Client: My target is a DinB-like domain-containing protein from Bacteroidota, possibly just one domain of it: MKKVAKENLIQLSGMLQLISKEQYTQNSEILSGSSVGQHIRHILEFYLLLVSGSFSGIISYDKRQRDKQIEENPLIALETIDRLLKGIDTLDLGQTVKFEGDFTTDGSHDNFTASSVGRELAYCIEHSIHHQAIIKAGLIGLGLSALTDEDFGVAYSTIRYRKNQCAQ

The starting design is a 66-residue minibinder: SREEKLRILLQVADQQFPGPDKDFVHRQIREIVAAGGRPPPRLADIIDDETRSFLEVVVEILQGFR

The predicted pose of the binder on its target:
Amino acid sequence: MKKVAKENLIQLSGMLQLISKEQYTQNSEILSGSSVGQHIRHILEFYLLLVSGSFSGIISYDKRQRDKQIEENPLIALETIDRLLKGIDTLDLGQTVKFEGDFTTDGSHDNFTASSVGRELAYCIEHSIHHQAIIKAGLIGLGLSALTDEDFGVAYSTIRYRKNQCAQ
Amino acid sequence: SREEKLRILLQVADQQFPGPDKDFVHRQIREIVAAGGRPPPRLADIIDDETRSFLEVVVEILQGFR
Repeated sequence: MKKVAKENLIQLSGMLQLISKEQYTQNSEILSGSSVGQHIRHILEFYLLLVSGSFSGIISYDKRQRDKQIEENPLIALETIDRLLKGIDTLDLGQTVKFEGDFTTDGSHDNFTASSVGRELAYCIEHSIHHQAIIKAGLIGLGLSALTDEDFGVAYSTIRYRKNQCAQ
Repeated sequence: SREEKLRILLQVADQQFPGPDKDFVHRQIREIVAAGGRPPPRLADIIDDETRSFLEVVVEILQGFR
């Protein structure tokens, strides 16, 4: 699972090395005015909260910082990924954690659910794939489809299906 | 435009679903676009996680969430 998460982050880095700051922050009509940068920030902040929450024992994706530097600067996003690659190596996937759910609307902290670092890492990977598909649609709408390959935002089970078609 | 969104969504779907489910996925996308982004009534009943997740992306793009 750590290998899958790191490959996912490396795939993001490949696109980020090619995109300009102007392209990264450009508002997309297809994405209802959001930018590629906003979706990248969403992906990376979930991973950041997982890594920090593994140290504290509590994971809450509602407490993300909404860091505009990550959203506005692809070089900052690349630096963030470099930190995440190291942070993921430190994870103990069997470690139990408390997950703070979305049902806390008034600041109540009674909505903790037992989880594990490994379960939350799997969630971060699925969350990334979801937003990568959105990013891909936005890049096509901006005329920038060359910045990604066909596997960008594709679930690993679909990639295995493509490789195994002749083996059936 | 709605037509442009449809073309782009079908293009992304072809990259995501190269197997036998392609016609089903295309039909669902056309129905969601025709309904103005309304999710299909049986979206949660789709057993294939990847198909369900992508159709949720289609709904999100068309409804303008986030």

How does it sit?

Consultant: All structures and binding effects here are inferred by computation, not observed. Binder helix 1 lays I8 against target I30, A137 and I140, and V12 against target K136 and A137. Its Q15 and Q16 hydrogen-bond to target K136 and the G153 backbone, respectively. Helix 3 runs past target H130, A133 and I134. Each candidate alters the parent, meaning the best binder so far.

Client: What does I61L do? In helix 3, I61 rests on target I30 and I134.

Consultant: It ranks about level, so the parent stays. Leucine keeps target I134, trades I30 for L31 and makes a backbone hydrogen bond with S32. Gains and losses may cancel.

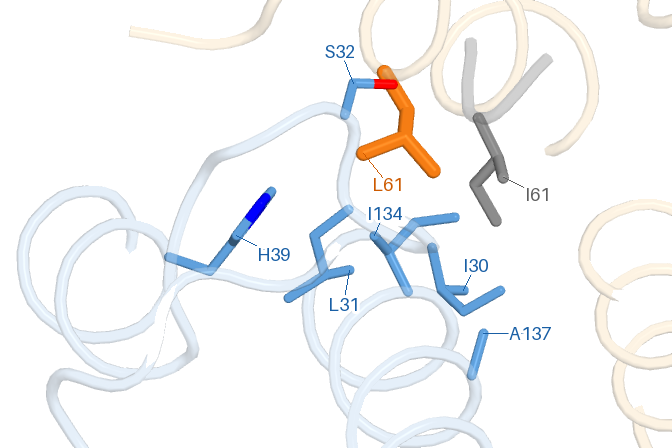
I61L near target I30, L31, S32 and I134, with the old side chain gray, the new one orange and target residues blue. Each close-up shows one of several predicted models, with close polar atoms joined by dashes; the text counts only contacts that most of the models share.

Client: And Q11R, where the helix 1 glutamine leans on target I140?

Consultant: Predicted binding is essentially unchanged, and Q11 stays. Arginine also touches I140, probably because either side chain offers a carbon stem.

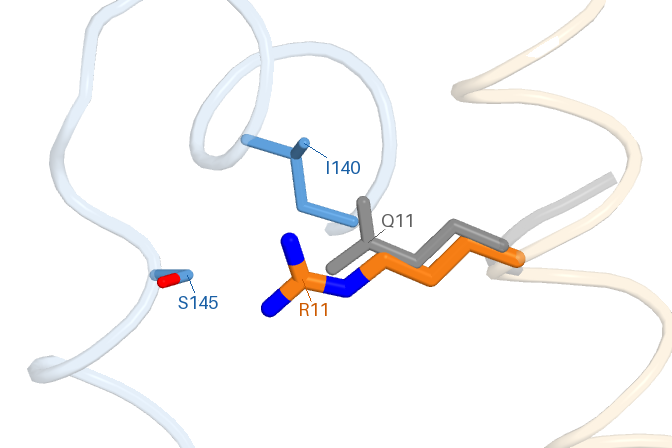
Q11R beside target I140 and S145.

Client: V57 in helix 3 sits against target H130, A133 and I134. What about V57I?

Consultant: It scores alongside the parent and is set aside. Isoleucine keeps H130 and A133 but loses I134, so the extra carbon seems to buy nothing.

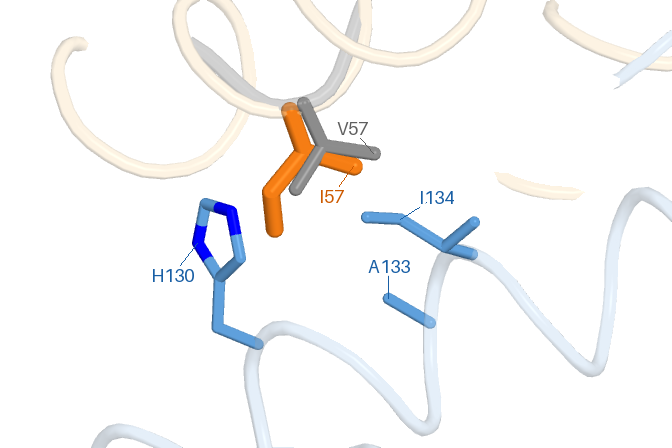
V57I with target H130, A133 and I134.

Client: E50, also in helix 3, touches target A155 and hydrogen-bonds to S157 and T158. How does E50N fare?

Consultant: It ranks far better and becomes the parent. Asparagine only grazes target A155 and S157, while binder Q15 now packs against target K136 and binder Q16 hydrogen-bonds to it. A shorter, neutral side chain may let the binder settle better, outweighing the lost hydrogen bonds.

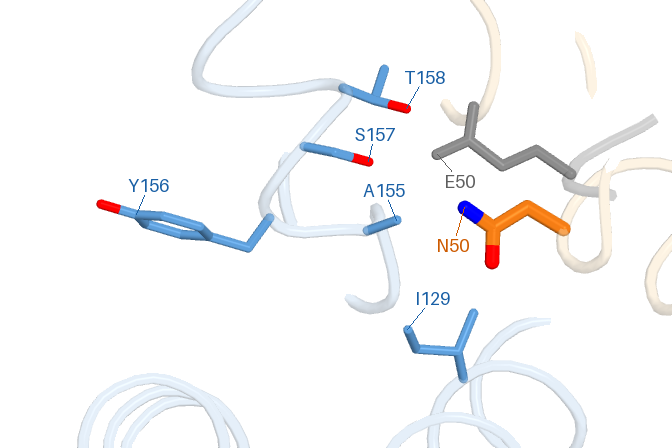
E50N near target A155, S157 and T158.

Client: Neighboring D49 now lies near target E126, another acid. What happens with D49T?

Consultant: Predicted binding is weaker, so D49 stays. Threonine makes no lasting contact, and binder I61 loses its hold on target L31. Removing a like-charge pair evidently need not help; why it hurts is unclear.

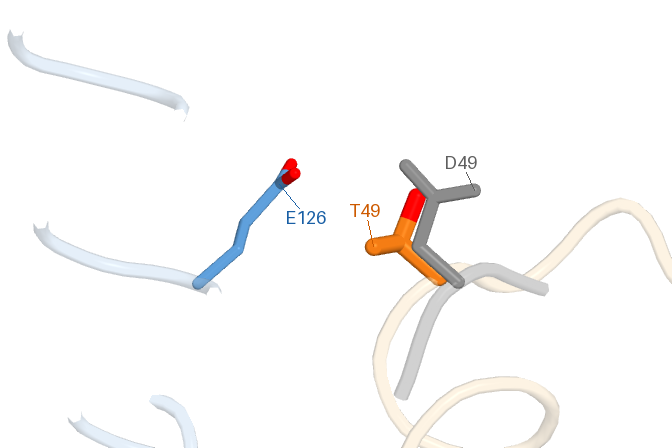
D49T opposite target E126.

Client: What about V57I on this parent, where valine still meets target H130, A133 and I134?

Consultant: Here it ranks far worse and is dropped. Isoleucine retains only H130, and binder Q16 loses its bond to target K136. Extra bulk that was tolerated earlier may not fit the way this parent sits.

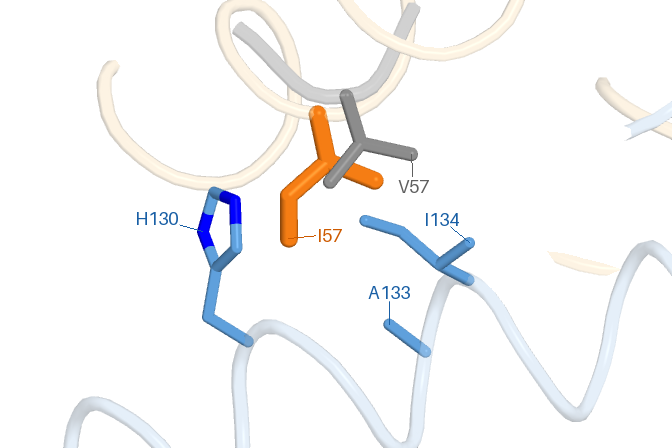
V57I in the E50N design, with target H130, A133 and I134.

Client: Loop residue P18 lies against target Y161. How does P18D compare?

Consultant: It scores above the parent and is carried forward with E50N. Aspartate forms a salt bridge with target R162, and that charge pairing plausibly outweighs the proline's contact.

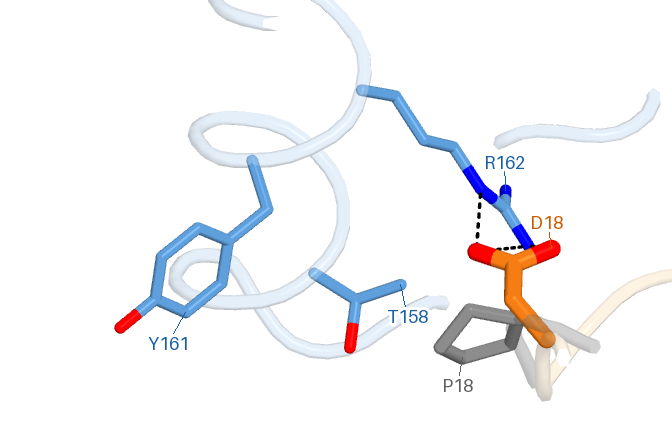
P18D near target T158, Y161 and R162.

Client: In this parent, I61 packs against target L31. What does I61L do now?

Consultant: Predicted binding is much weaker, so isoleucine remains. Leucine still reaches L31, but binder V57 loses target A133. Moving the branch point may disturb nearby packing in this background, though the starting design accepted it.

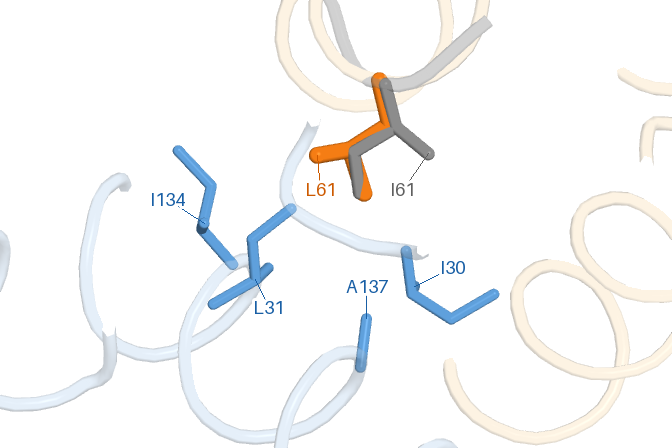
I61L in the E50N+P18D design, with target I30, L31, I134 and A137.

Client: And I8L? That helix 1 isoleucine nestles among target I30, A137 and I140.

Consultant: It scores far below the parent and is discarded. The prediction cannot place this binder reliably, so there are no new contacts to interpret. The hydrophobic patch may need isoleucine's particular shape.

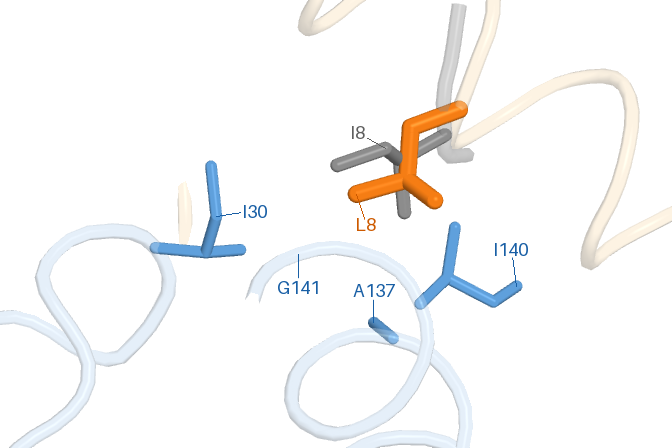
I8L laid onto the earlier design's pose, with target I30, A137, I140 and G141.

Client: V58 in helix 3 has no persistent target contact. What does V58A change?

Consultant: Little in the ranking, and the parent stands. Alanine also stays clear of the target, which probably explains the indifference.

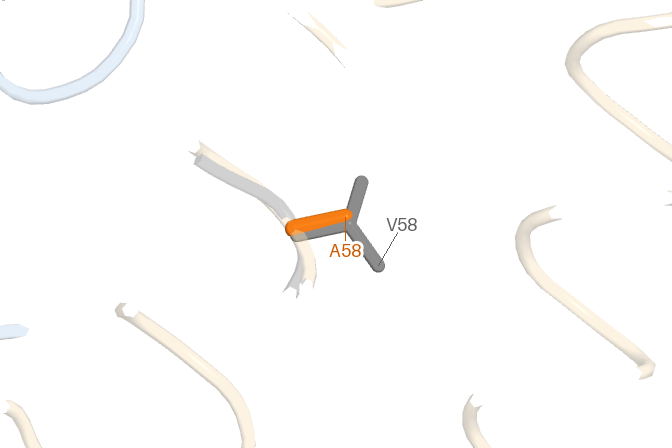
V58A, with no target residue close enough to draw.

Client: What about E56Q, where the helix 3 glutamate just brushes target H130?

Consultant: It is expected to neither help nor hurt, and is not kept. Glutamine brushes H130 too, so the charge seems unimportant here.

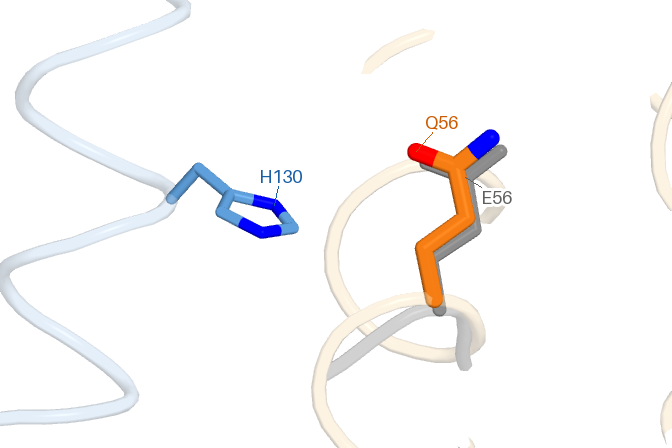
E56Q beside target H130.

Client: Loop residue F17 makes glancing contact with target R162. And F17Y?

Consultant: The two rank about equally, so F17 stays. Tyrosine's contact is just as faint, and its hydroxyl apparently finds no useful partner.

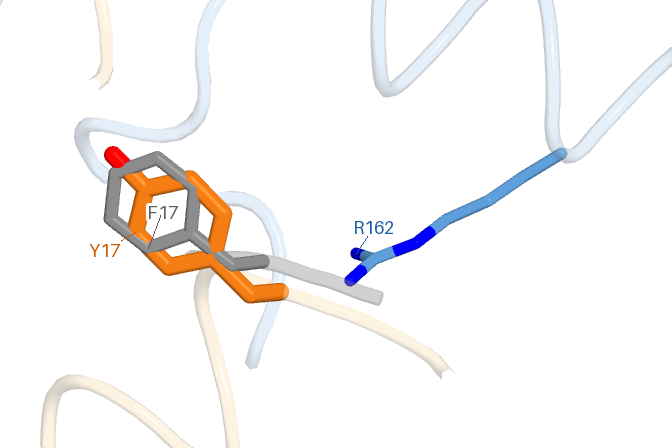
F17Y beside target R162.

Client: How does I61V fare, given isoleucine's contact with target L31?

Consultant: It ranks worse and is left behind. Valine loses L31 and only skims target I30. It has isoleucine's branching but seems too short.

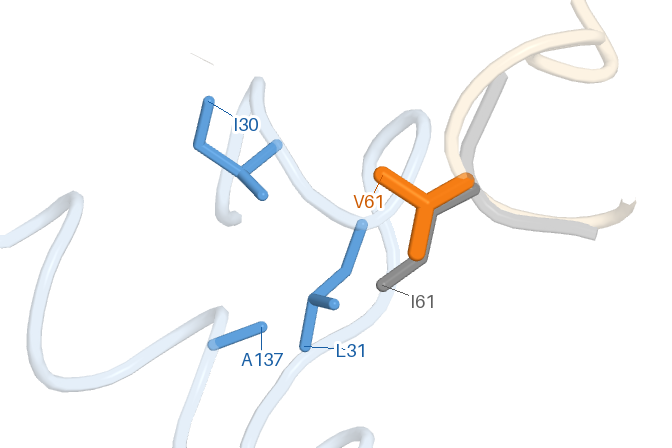
I61V near target I30, L31 and A137.

Client: T51 in helix 3 doesn't steadily touch the target. What about T51Q?

Consultant: Predicted binding holds level, and the parent is retained. Glutamine finds no stable partner either, suggesting this position lies outside the interface.

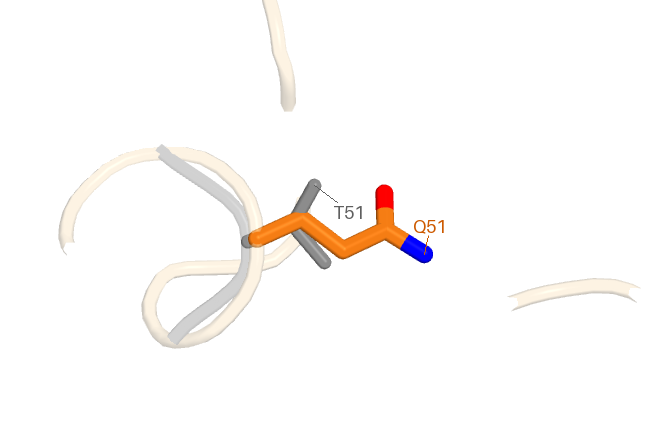
T51Q, with no target residue within drawing range.

Client: And I61A, again replacing the side chain on target L31?

Consultant: It is expected to hurt greatly and is rejected. The binder shifts, with alanine only grazing target L31, S32, H39 and I134. Binder Q11 loses target I140, and binder V12 and Q15 stop packing on target K136. A methyl group is probably too small to brace this end of helix 3.

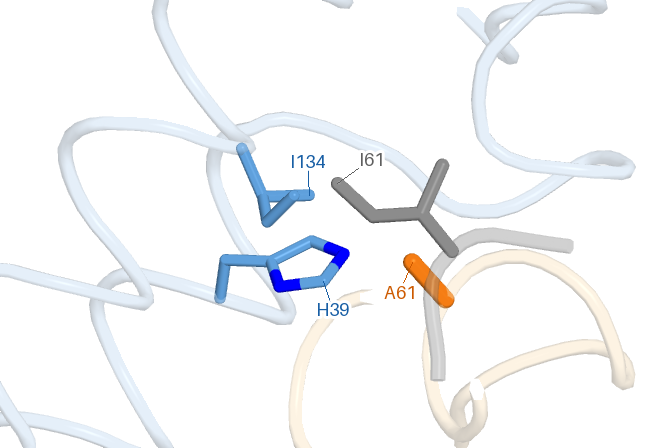
I61A with target H39 and I134, the old binder laid onto the new pose.

Client: L62 in helix 3 has no regular contact with the target. What does L62M do?

Consultant: Predicted binding is stronger, making this the new parent. Methionine has no regular contact either, so the interface does not explain the gain. An effect on the binder's own packing is possible.

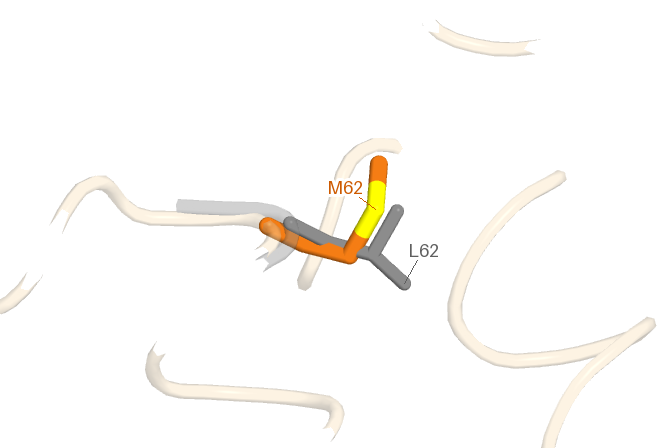
L62M, with no target residue near enough to show.

Client: What of I61T, with isoleucine still against target L31?

Consultant: It ranks far below the parent, which stays. Threonine touches target L31, H39 and I134, and new hydrogen bonds appear elsewhere, but binder Q15 loses target E150 and binder N50 loses target A155. A small polar side chain probably suits this largely hydrophobic spot poorly.

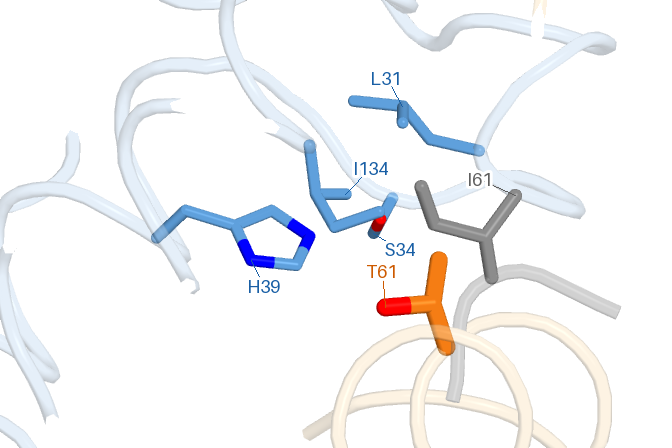
I61T with target L31, S34, H39 and I134, the old binder laid onto the new pose.

Client: Which design comes out best overall?

Consultant: E50N+P18D+L62M, which ranks far better than the start and has a confidently predicted interface: SREEKLRILLQVADQQFDGPDKDFVHRQIREIVAAGGRPPPRLADIIDDNTRSFLEVVVEIMQGFR

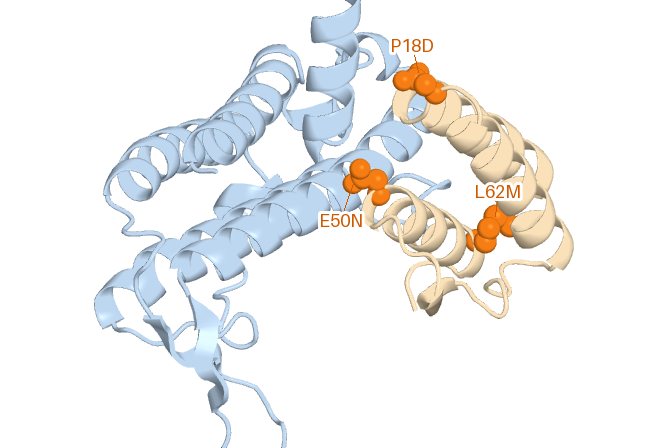
The final complex, with the target pale blue, the binder pale orange and side chains that differ from the start as orange spheres.

Client: So what does this target want from a binder?

Consultant: The predictions favor closely fitted hydrophobic side chains: isoleucine at binder position 8 against target I30, A137 and I140, valine at 57 against target H130, A133 and I134, and isoleucine at 61 against target L31. Binder V12, F54 and F65 extend this packing, while binder Q15, Q16, S53 and E60 supply hydrogen bonds, though none of these is tested by substitution.

At the edges, they favor aspartate at binder position 18 to pair with target R162, asparagine over glutamate at 50, and, for unclear reasons, aspartate at 49 and methionine at 62. Binder positions 11, 17, 51, 56 and 58 tolerate the substitutions tried.

They argue against leucine at 8 and smaller or polar residues at 61. Isoleucine at 57 and leucine at 61 are also best avoided: both look harmless in the starting design, yet are expected to hurt badly in the improved ones.